User: The target is an acylphosphatase from Actinomycetota: MLALHLTVSGRVQGVGFRWWAQNTARALGLAGRVRNLPDGRVEIIAQGEPDAVRRLLRFAIEAPTTTSRPGWVDDYDLSWPEPEPGKIGFYAG
The starting binder is a nanobody, numbered sequentially along its chain: QVQLQESGGGLVQAGGSLRLTCALSERPSRFLALGWFRQPPGKEREFVASLIVVVDVTHYTDSVKGRFTISRDNAENTLYLQMNSLKTEDTAVYYCAAAPLRASFRSESYDYWGQGTQVTVSS

Modelled complex:
């Protein structure tokens, strides 16, 4: 079990980024959430199988995108928090 | 107690190449991010390149894209920066840096730093 905390800045709000993140994380079987932050950034918290978490991370930060990720990412903050047991599903919020 | 030491700098003519080496006291895979920064004369330290180790994703500042390549060798505990087609504006002290727990393009996310190696590109 691996957990990811990723915050991205750039053209990431109002462009479909949260929808992309939710669909991508669900297809990978990940639990967690994505939300818009008041400062214009987007926060992703995800956990699950290590390979799936690493795929989500790659898709979210790679340039150019291979997954039709909308907008663009200018910078990010990435860390590995402790996983939370019992989390199910991935939601936009 | 993480220690980083750069080497491979020197004087080179514009258009030439250098390969910088960063010896790490621990395995590259222990770190979330490894990076290279540079400080041109009279200017602040600036981002050059980074490697997100677990996913092998690299990023480069625009001025070096296509010319510089960041890489690592886990067996040798080494980070590299291959610098091709060097320009006079690449003249700087180059630093390697390591971040065990977080990553960004900003120097503040890097906890461990080498002492730097001088690269001088003459016209």
């Amino acid at each position: 079990m691996l957990a990811l905390h990723l915050t991205v800045s750039g053209r990431v709000q109002g462009v479909g980024f949260r929808w992309w993140a939710q669909n991508t994380a669900r297809a990978l079987g990940l639990a967690g959430r994505v939300r818009n932050l008041p400062d214009g950034r987007v926060e992703i918290i995800a956990q699950g199988e290590p390979d799936a978490v690493r795929r989500l991370l790659r898709f979210a930060i790679e340039a150019p995108t291979t997954t039709s990720r909308p907008g663009w990412v200018d910078d990010y903050d990435l860390s590995w928090p402790e996983p939370e047991p019992g989390k199910i599903g991935f939601y936009a919020g | 107690q993480v220690q980083l030491q750069e080497s491979g700098g020197g004087l080179v003519q514009a258009g030439g190449s250098l390969r910088l080496t960063c010896a790490l006291s621990e395995r590259p895979s222990r770190f979330l991010a490894l990076g290279w920064f540079r400080q041109p004369p009279g200017k602040e330290r600036e981002f050059v390149a980074s490697l997100i180790v677990v996913v092998d994703v690299t990023h480069y500042t625009d001025s070096v894209k296509g010319r510089f390549t960041i890489s690592r060798d886990n067996a040798e505990n080494t980070l590299y920066l291959q610098m091709n087609s060097l320009k006079t504006e690449d003249t700087a002290v180059y630093y390697c840096a390591a971040a065990p727990l977080r990553a960004s393009f900003r120097s503040e996310s890097y906890d461990y730093w080498g002492q730097g190696t001088q690269v001088t590109v003459s016209s």

Advisor: All structures here, and all verdicts on binding, are computed rather than measured.

User: The first candidate is I52T in the binder's CDR2, where Ile52 rests against target Ile61 and Tyr76. What happens?

Advisor: It is predicted to bind better and becomes the best design so far. Thr52 still touches Ile61 and now hydrogen-bonds to Tyr76. Threonine probably suits this spot because it offers a methyl group for packing and a hydroxyl for the tyrosine.

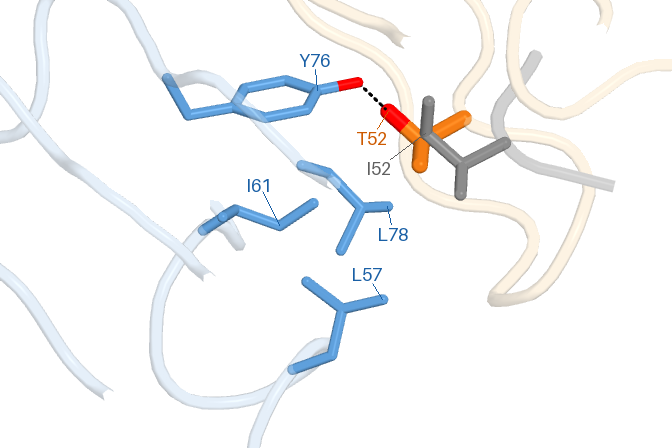
I52T near target Leu57, Ile61, Tyr76 and Leu78, with the old side chain gray, the new one orange and target residues blue. In every panel, a dashed line is a polar contact in that particular model; the text goes by what most predictions agree on, which may be fewer bonds.

User: In CDR3, Ser104 lies against target Asp77. What does S104N do?

Advisor: Predicted affinity is about the same, so Ser104 stays. Asn104 forms a hydrogen bond to Asp77, but that may only replace bonds both groups would otherwise make with water.

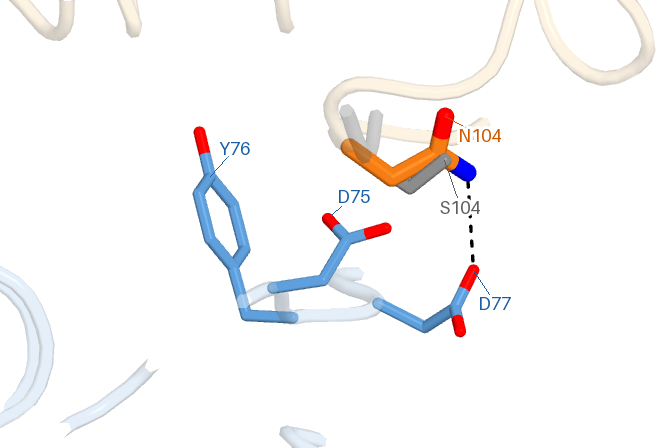
S104N beside target Asp75, Tyr76 and Asp77.

User: What about V54E/F105L? Binder Val54 touches target Arg54 and Trp80. Phe105 lies along target Asp74, Asp75 and Tyr76, its backbone hydrogen-bonded to Asp75.

Advisor: Predicted affinity increases, and both edits are carried forward. Glu54 forms a salt bridge with Arg54 and still touches Trp80. Leu105 gives up Asp74 but keeps the other contacts. The new charge pair is a plausible cause, though neither edit is tested alone.

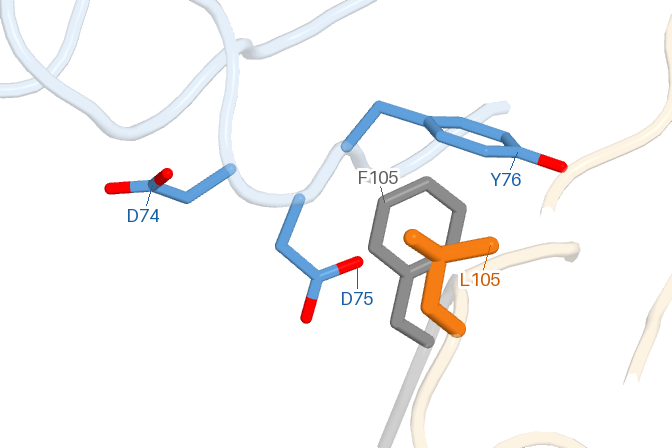
F105L with target Asp74, Asp75 and Tyr76.

User: Next is E54K/R102K. Glu54 has that salt bridge, while Arg102 in CDR3 only grazes target Asp77 and Leu78.

Advisor: This candidate is predicted to bind far worse, and both edits are dropped. No reliable pose emerges, so there are no new contacts to read. A lysine facing target Arg54 would turn attraction into repulsion, a likely explanation, although R102K may contribute.

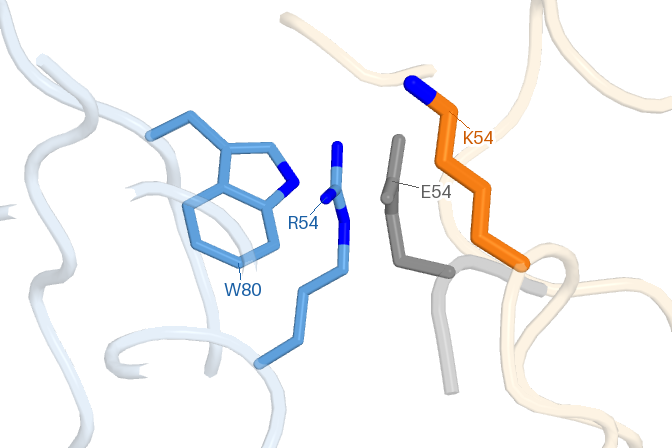
E54K laid onto the earlier design's pose, near target Arg54 and Trp80.

User: And L105V alone? Leu105 packs against target Asp75 and Tyr76 and has the backbone bond to Asp75.

Advisor: Predicted affinity decreases, so leucine stays. Val105 keeps the backbone bond and Tyr76 but no longer packs against Asp75, and neighboring binder Arg106 loses its salt bridge to target Asp77. Valine may be too short to hold this stretch of loop in place.

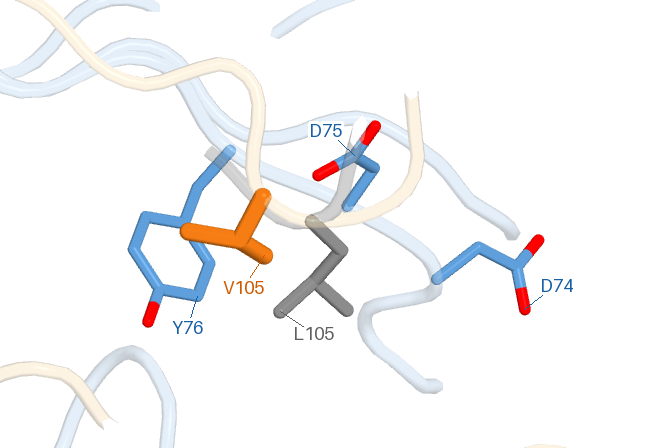
L105V alongside target Asp74, Asp75 and Tyr76.

User: How does T52I/L105Y fare? Thr52 touches target Ile61 and bonds to Tyr76, and Leu105 sits on Asp75 and Tyr76.

Advisor: The pair is predicted to bind much worse and is discarded. Ile52 touches Tyr76, without the hydrogen bond or the Ile61 contact. Tyr105 reaches Asp74, much as phenylalanine did. Undoing the earlier threonine gain probably costs something, but the tyrosine's share cannot be separated.

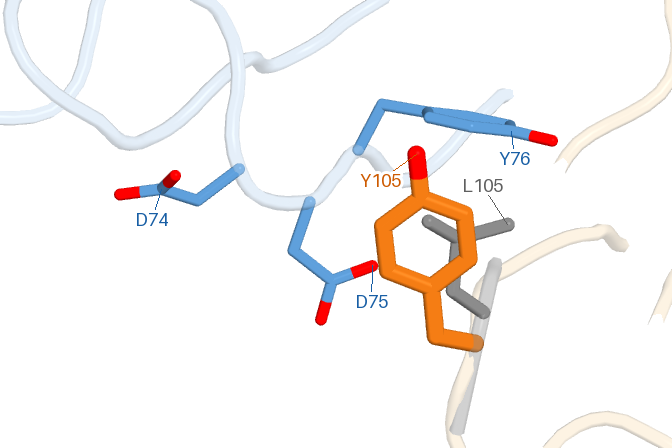
L105Y with target Asp74, Asp75 and Tyr76.

User: Now E54D/V55W in CDR2. Glu54 pairs with target Arg54 and touches Trp80, and Val55 nestles against target Arg54, Leu57 and Arg58.

Advisor: Predicted affinity decreases sharply, with no trustworthy pose, and neither edit is kept. Aspartate retains the charge but has less reach, while tryptophan may be too bulky against the target helix. Either or both could be responsible.

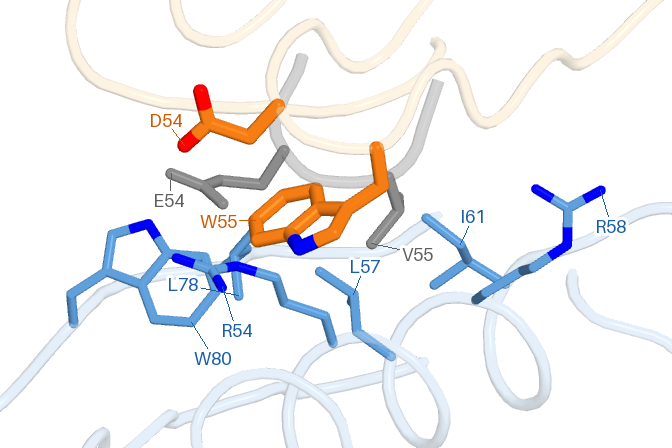
E54D/V55W among target Arg54, Leu57, Arg58, Ile61, Leu78 and Trp80.

User: In CDR1, Leu32 contacts target Trp80. What comes of L32V?

Advisor: The candidate is predicted to bind better, making it the best design so far. Val32 touches both Leu78 and Trp80. A compact, branched side chain seems to fit this hydrophobic patch more comfortably than a longer one.

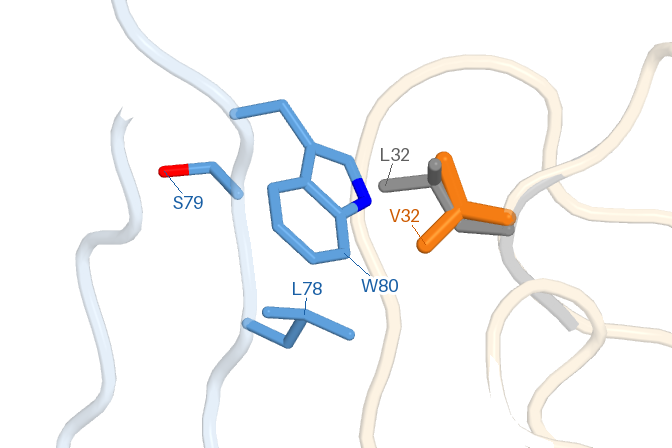
L32V next to target Leu78, Ser79 and Trp80.

User: What about L101Y/A103V in CDR3? Leu101 only brushes target Leu78 and Ser79. Ala103 packs against Tyr76 and Leu78 and makes a backbone-to-backbone hydrogen bond with Leu78.

Advisor: A large decrease in affinity is predicted, so both are rejected. The pose shifts, and the backbone of Val103 bonds to Tyr76 instead of Leu78. Tyr101 hardly touches the target, binder Val32 loses Trp80, and binder Arg102 comes near the like charge of target Arg41. Valine may crowd the target strand, though this pair does not isolate it.

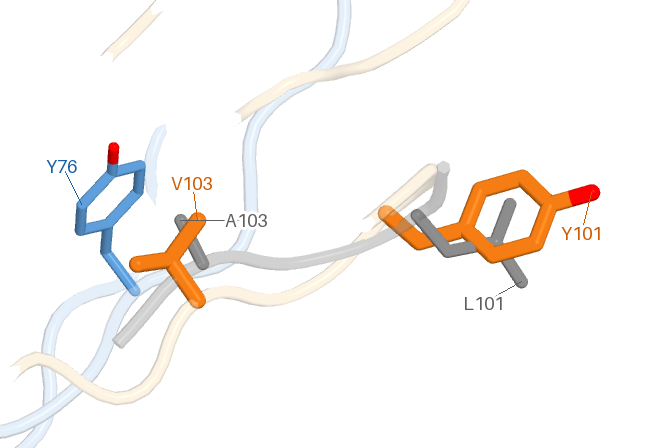
L101Y/A103V near target Tyr76, with the old binder laid onto the new pose.

User: And A103G by itself, starting from the same alanine against target Tyr76 and Leu78?

Advisor: Here predicted affinity increases, and Gly103 joins the best design so far. It keeps the backbone bond to Leu78 while giving up the side-chain packing. Having no side chain may let the loop settle more easily against the strand, which would matter more than the methyl group's contacts.

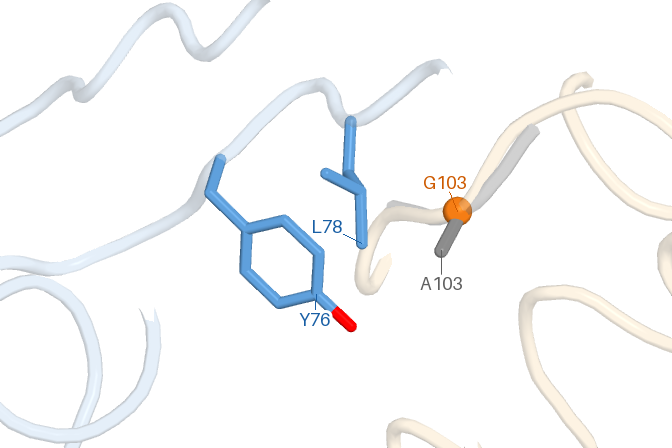
A103G beside target Tyr76 and Leu78.

User: Ser29 in CDR1 has no lasting contact with the target. Does S29D change anything?

Advisor: Predicted binding is essentially unchanged, and serine stays. Asp29 makes no lasting contact either, so its charge presumably has no partner to act on.

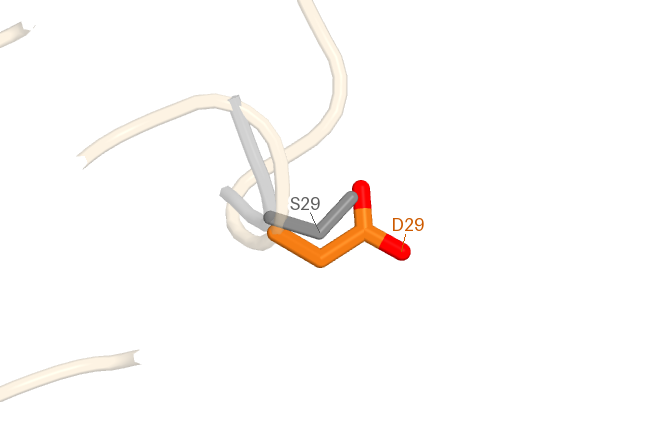
S29D, with no target residue close enough to be drawn.

User: What does G103Q do? Gly103 has just its backbone bond to target Leu78.

Advisor: It is predicted to bind far worse and is set aside. Gln103 keeps that bond, and both packs against and hydrogen-bonds to Tyr76, but binder Val32 loses target Trp80. Making room for the side chain probably disturbs the wider fit, so added contacts need not mean a better design.

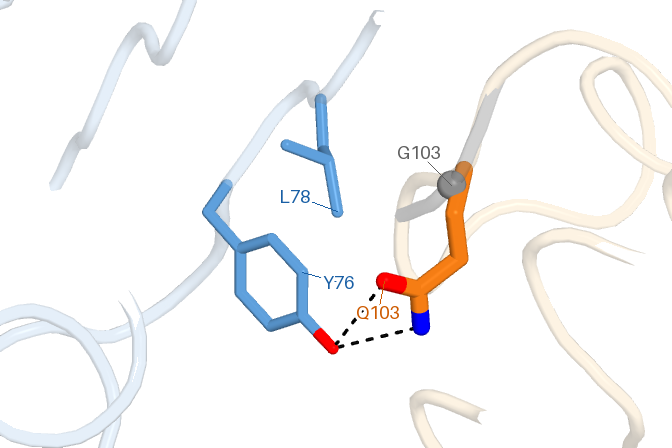
G103Q with target Tyr76 and Leu78.

User: And G103P, replacing the same backbone-bonded glycine?

Advisor: Predicted affinity again decreases steeply, so glycine remains. Pro103 packs against target Tyr76 and Leu78, but the backbone bond is gone. Binder Val32 also loses Trp80, and Leu105 loses Tyr76. Proline has no backbone NH to donate and its ring is rigid, both likely handicaps when pairing with a strand.

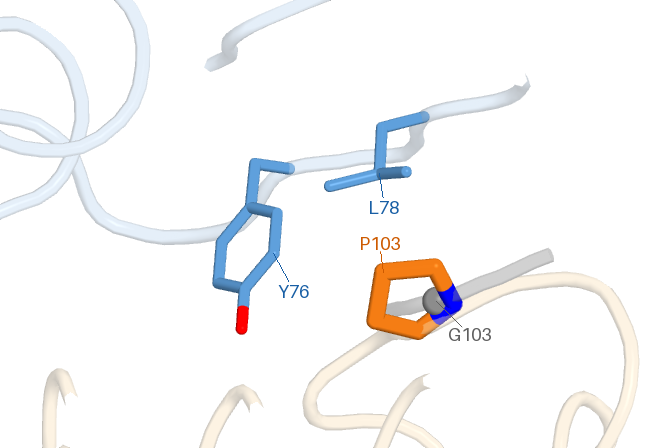
G103P with target Tyr76 and Leu78.

User: Ala33 in CDR1 makes only glancing contact with target Tyr76. How about A33N?

Advisor: This one is predicted to bind better and is carried forward. Asn33 hydrogen-bonds to Tyr76, as binder Thr52 also does. The amide appears to supply reach and polarity that alanine lacks, with no contacts lost elsewhere.

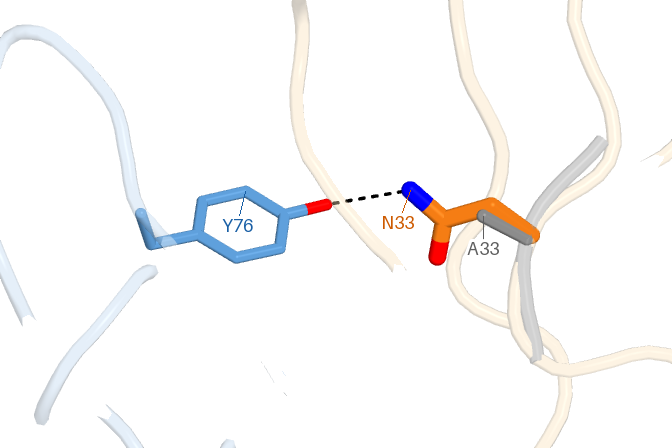
A33N facing target Tyr76.

User: Next comes L101Y/L105R. Leu101 skims target Leu78 and Ser79, while Leu105 packs against Asp75 and Tyr76.

Advisor: The candidate is predicted to bind worse, so both leucines stay. Tyr101 remains marginal. Arg105 keeps the Asp75 contacts and bonds to the backbone of Asp74, but it leaves Tyr76 and forms no salt bridge despite the nearby acids. Losing hydrophobic contact with Tyr76 may be the cost, though L101Y could share the blame.

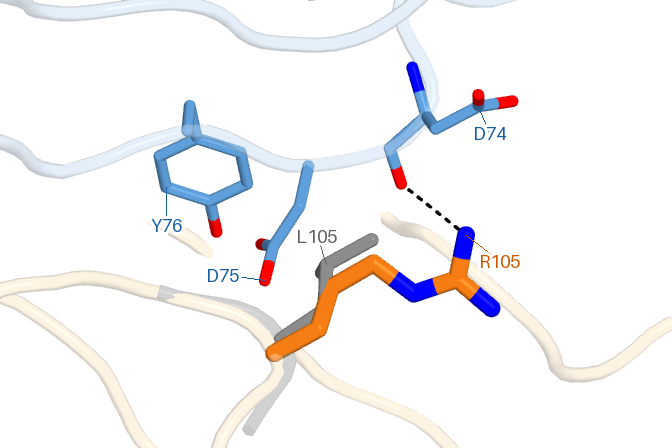
L105R near target Asp74, Asp75 and Tyr76.

User: Binder Val57 in CDR2 sits against target Arg58 and Ile61. What is the verdict on V57F?

Advisor: Predicted affinity decreases, and valine is retained. Phe57 touches Ile61 and Glu62 but not Arg58, and binder Thr52 loses its contact with Ile61. The ring seems too large for valine's place on the helix and may unsettle its neighbors.

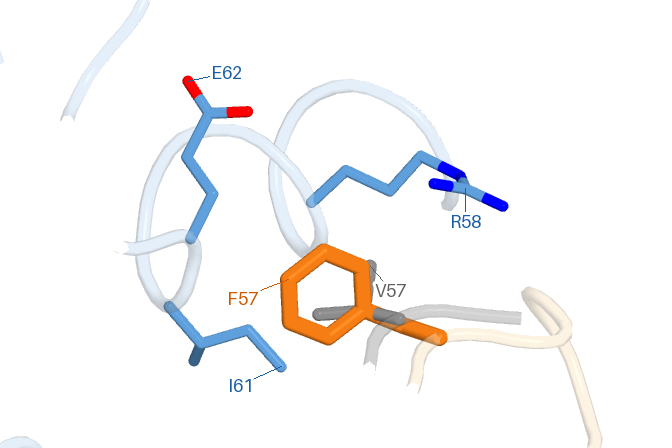
V57F with target Arg58, Ile61 and Glu62.

User: What about V32M, where Val32 touches target Leu78 and Trp80?

Advisor: It is predicted to bind much worse and is not kept. Met32 touches the same residues, so the contacts do not explain the drop. Since valine also outperforms leucine, the site may prefer a short side chain with little flexibility.

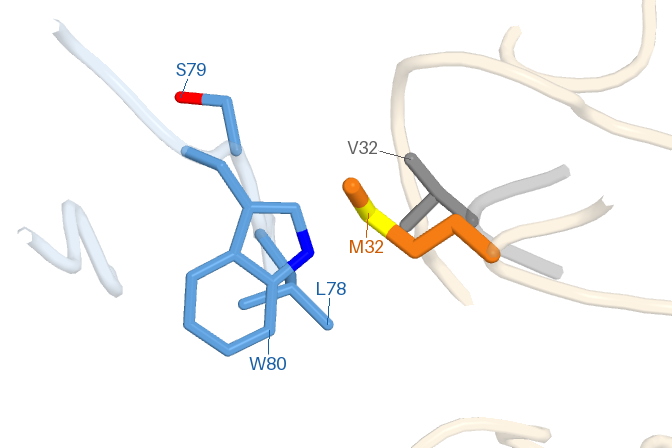
V32M beside target Leu78, Ser79 and Trp80.

User: Val55 packs against target Arg54 and Leu57, with a backbone hydrogen bond to Arg58. What does V55I bring?

Advisor: Predicted affinity holds roughly level, so Val55 stays. Ile55 keeps those contacts and adds packing against Arg58 and Ile61. There is apparently room for a little more bulk, but no clear reward for it.

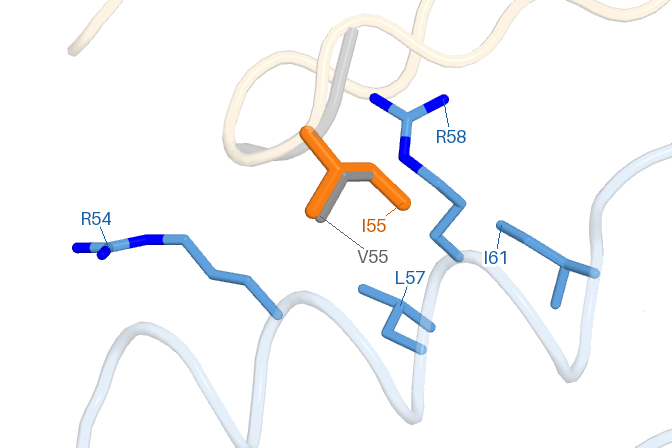
V55I against target Arg54, Leu57, Arg58 and Ile61.

User: And G103E, at the glycine whose backbone bonds to target Leu78?

Advisor: Binding is predicted to be far worse, without a dependable pose, and the edit is dropped. Glutamate would put both bulk and charge where even alanine does less well than glycine. Repulsion from target Asp77 might add to the problem.

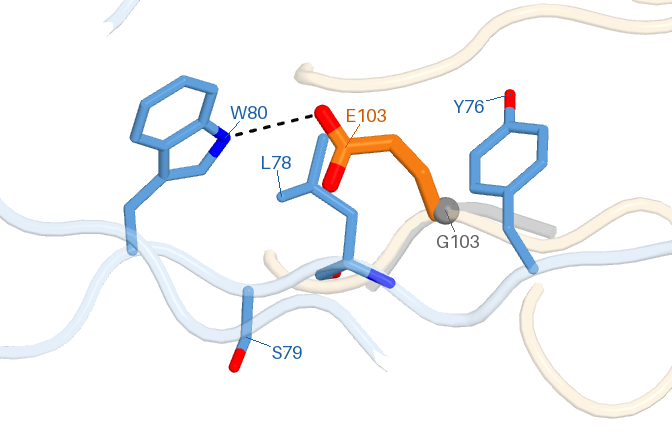
G103E near target Tyr76, Leu78, Ser79 and Trp80.

User: Which design is best overall, and what does this target want from a binder?

Advisor: The best carries L32V/A33N/I52T/V54E/A103G/F105L. It has a confidently modelled interface and is predicted to bind far better than the start. Its sequence is: QVQLQESGGGLVQAGGSLRLTCALSERPSRFVNLGWFRQPPGKEREFVASLTVEVDVTHYTDSVKGRFTISRDNAENTLYLQMNSLKTEDTAVYYCAAAPLRGSLRSESYDYWGQGTQVTVSS

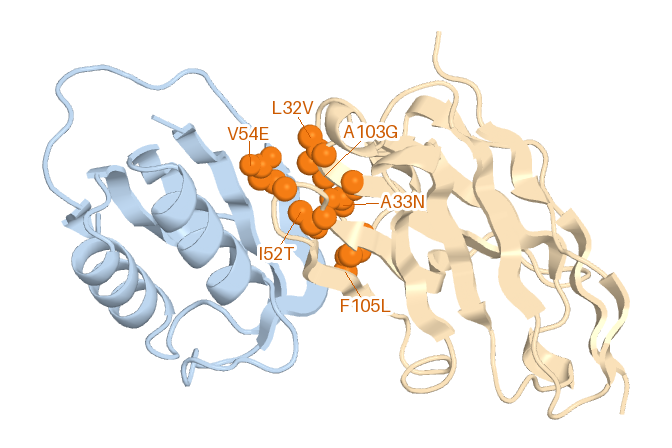
The whole final complex, with the target pale blue, the binder pale orange and the side chains that differ from the start as orange spheres.

The predictions favor a CDR3 lying close along the target strand from Asp75 to Leu78. That means glycine at binder position 103, bonding backbone to backbone with Leu78, leucine at 105 against Asp75 and Tyr76, and Arg106 pairing with Asp75 and Asp77. Target Tyr76 is best met by small polar side chains, the binder's Asn33 and Thr52, and the Leu78 and Trp80 patch by a compact valine at 32.

Along the target helix, they favor valine or isoleucine at binder position 55 and valine at 57, with binder His59 bonding to the backbone of Ile61. Glutamate at 54 complements target Arg54, although its benefit is seen only together with Leu105.

They disfavor any side chain tried at binder position 103, longer residues at 32, an aromatic ring at 57, shortening 105 to valine and, probably, a positive charge at 54. The polar edits at 29 and 104 bring no predicted gain. Overall, modest side chains that preserve the backbone pairing fare better than larger ones that add contacts.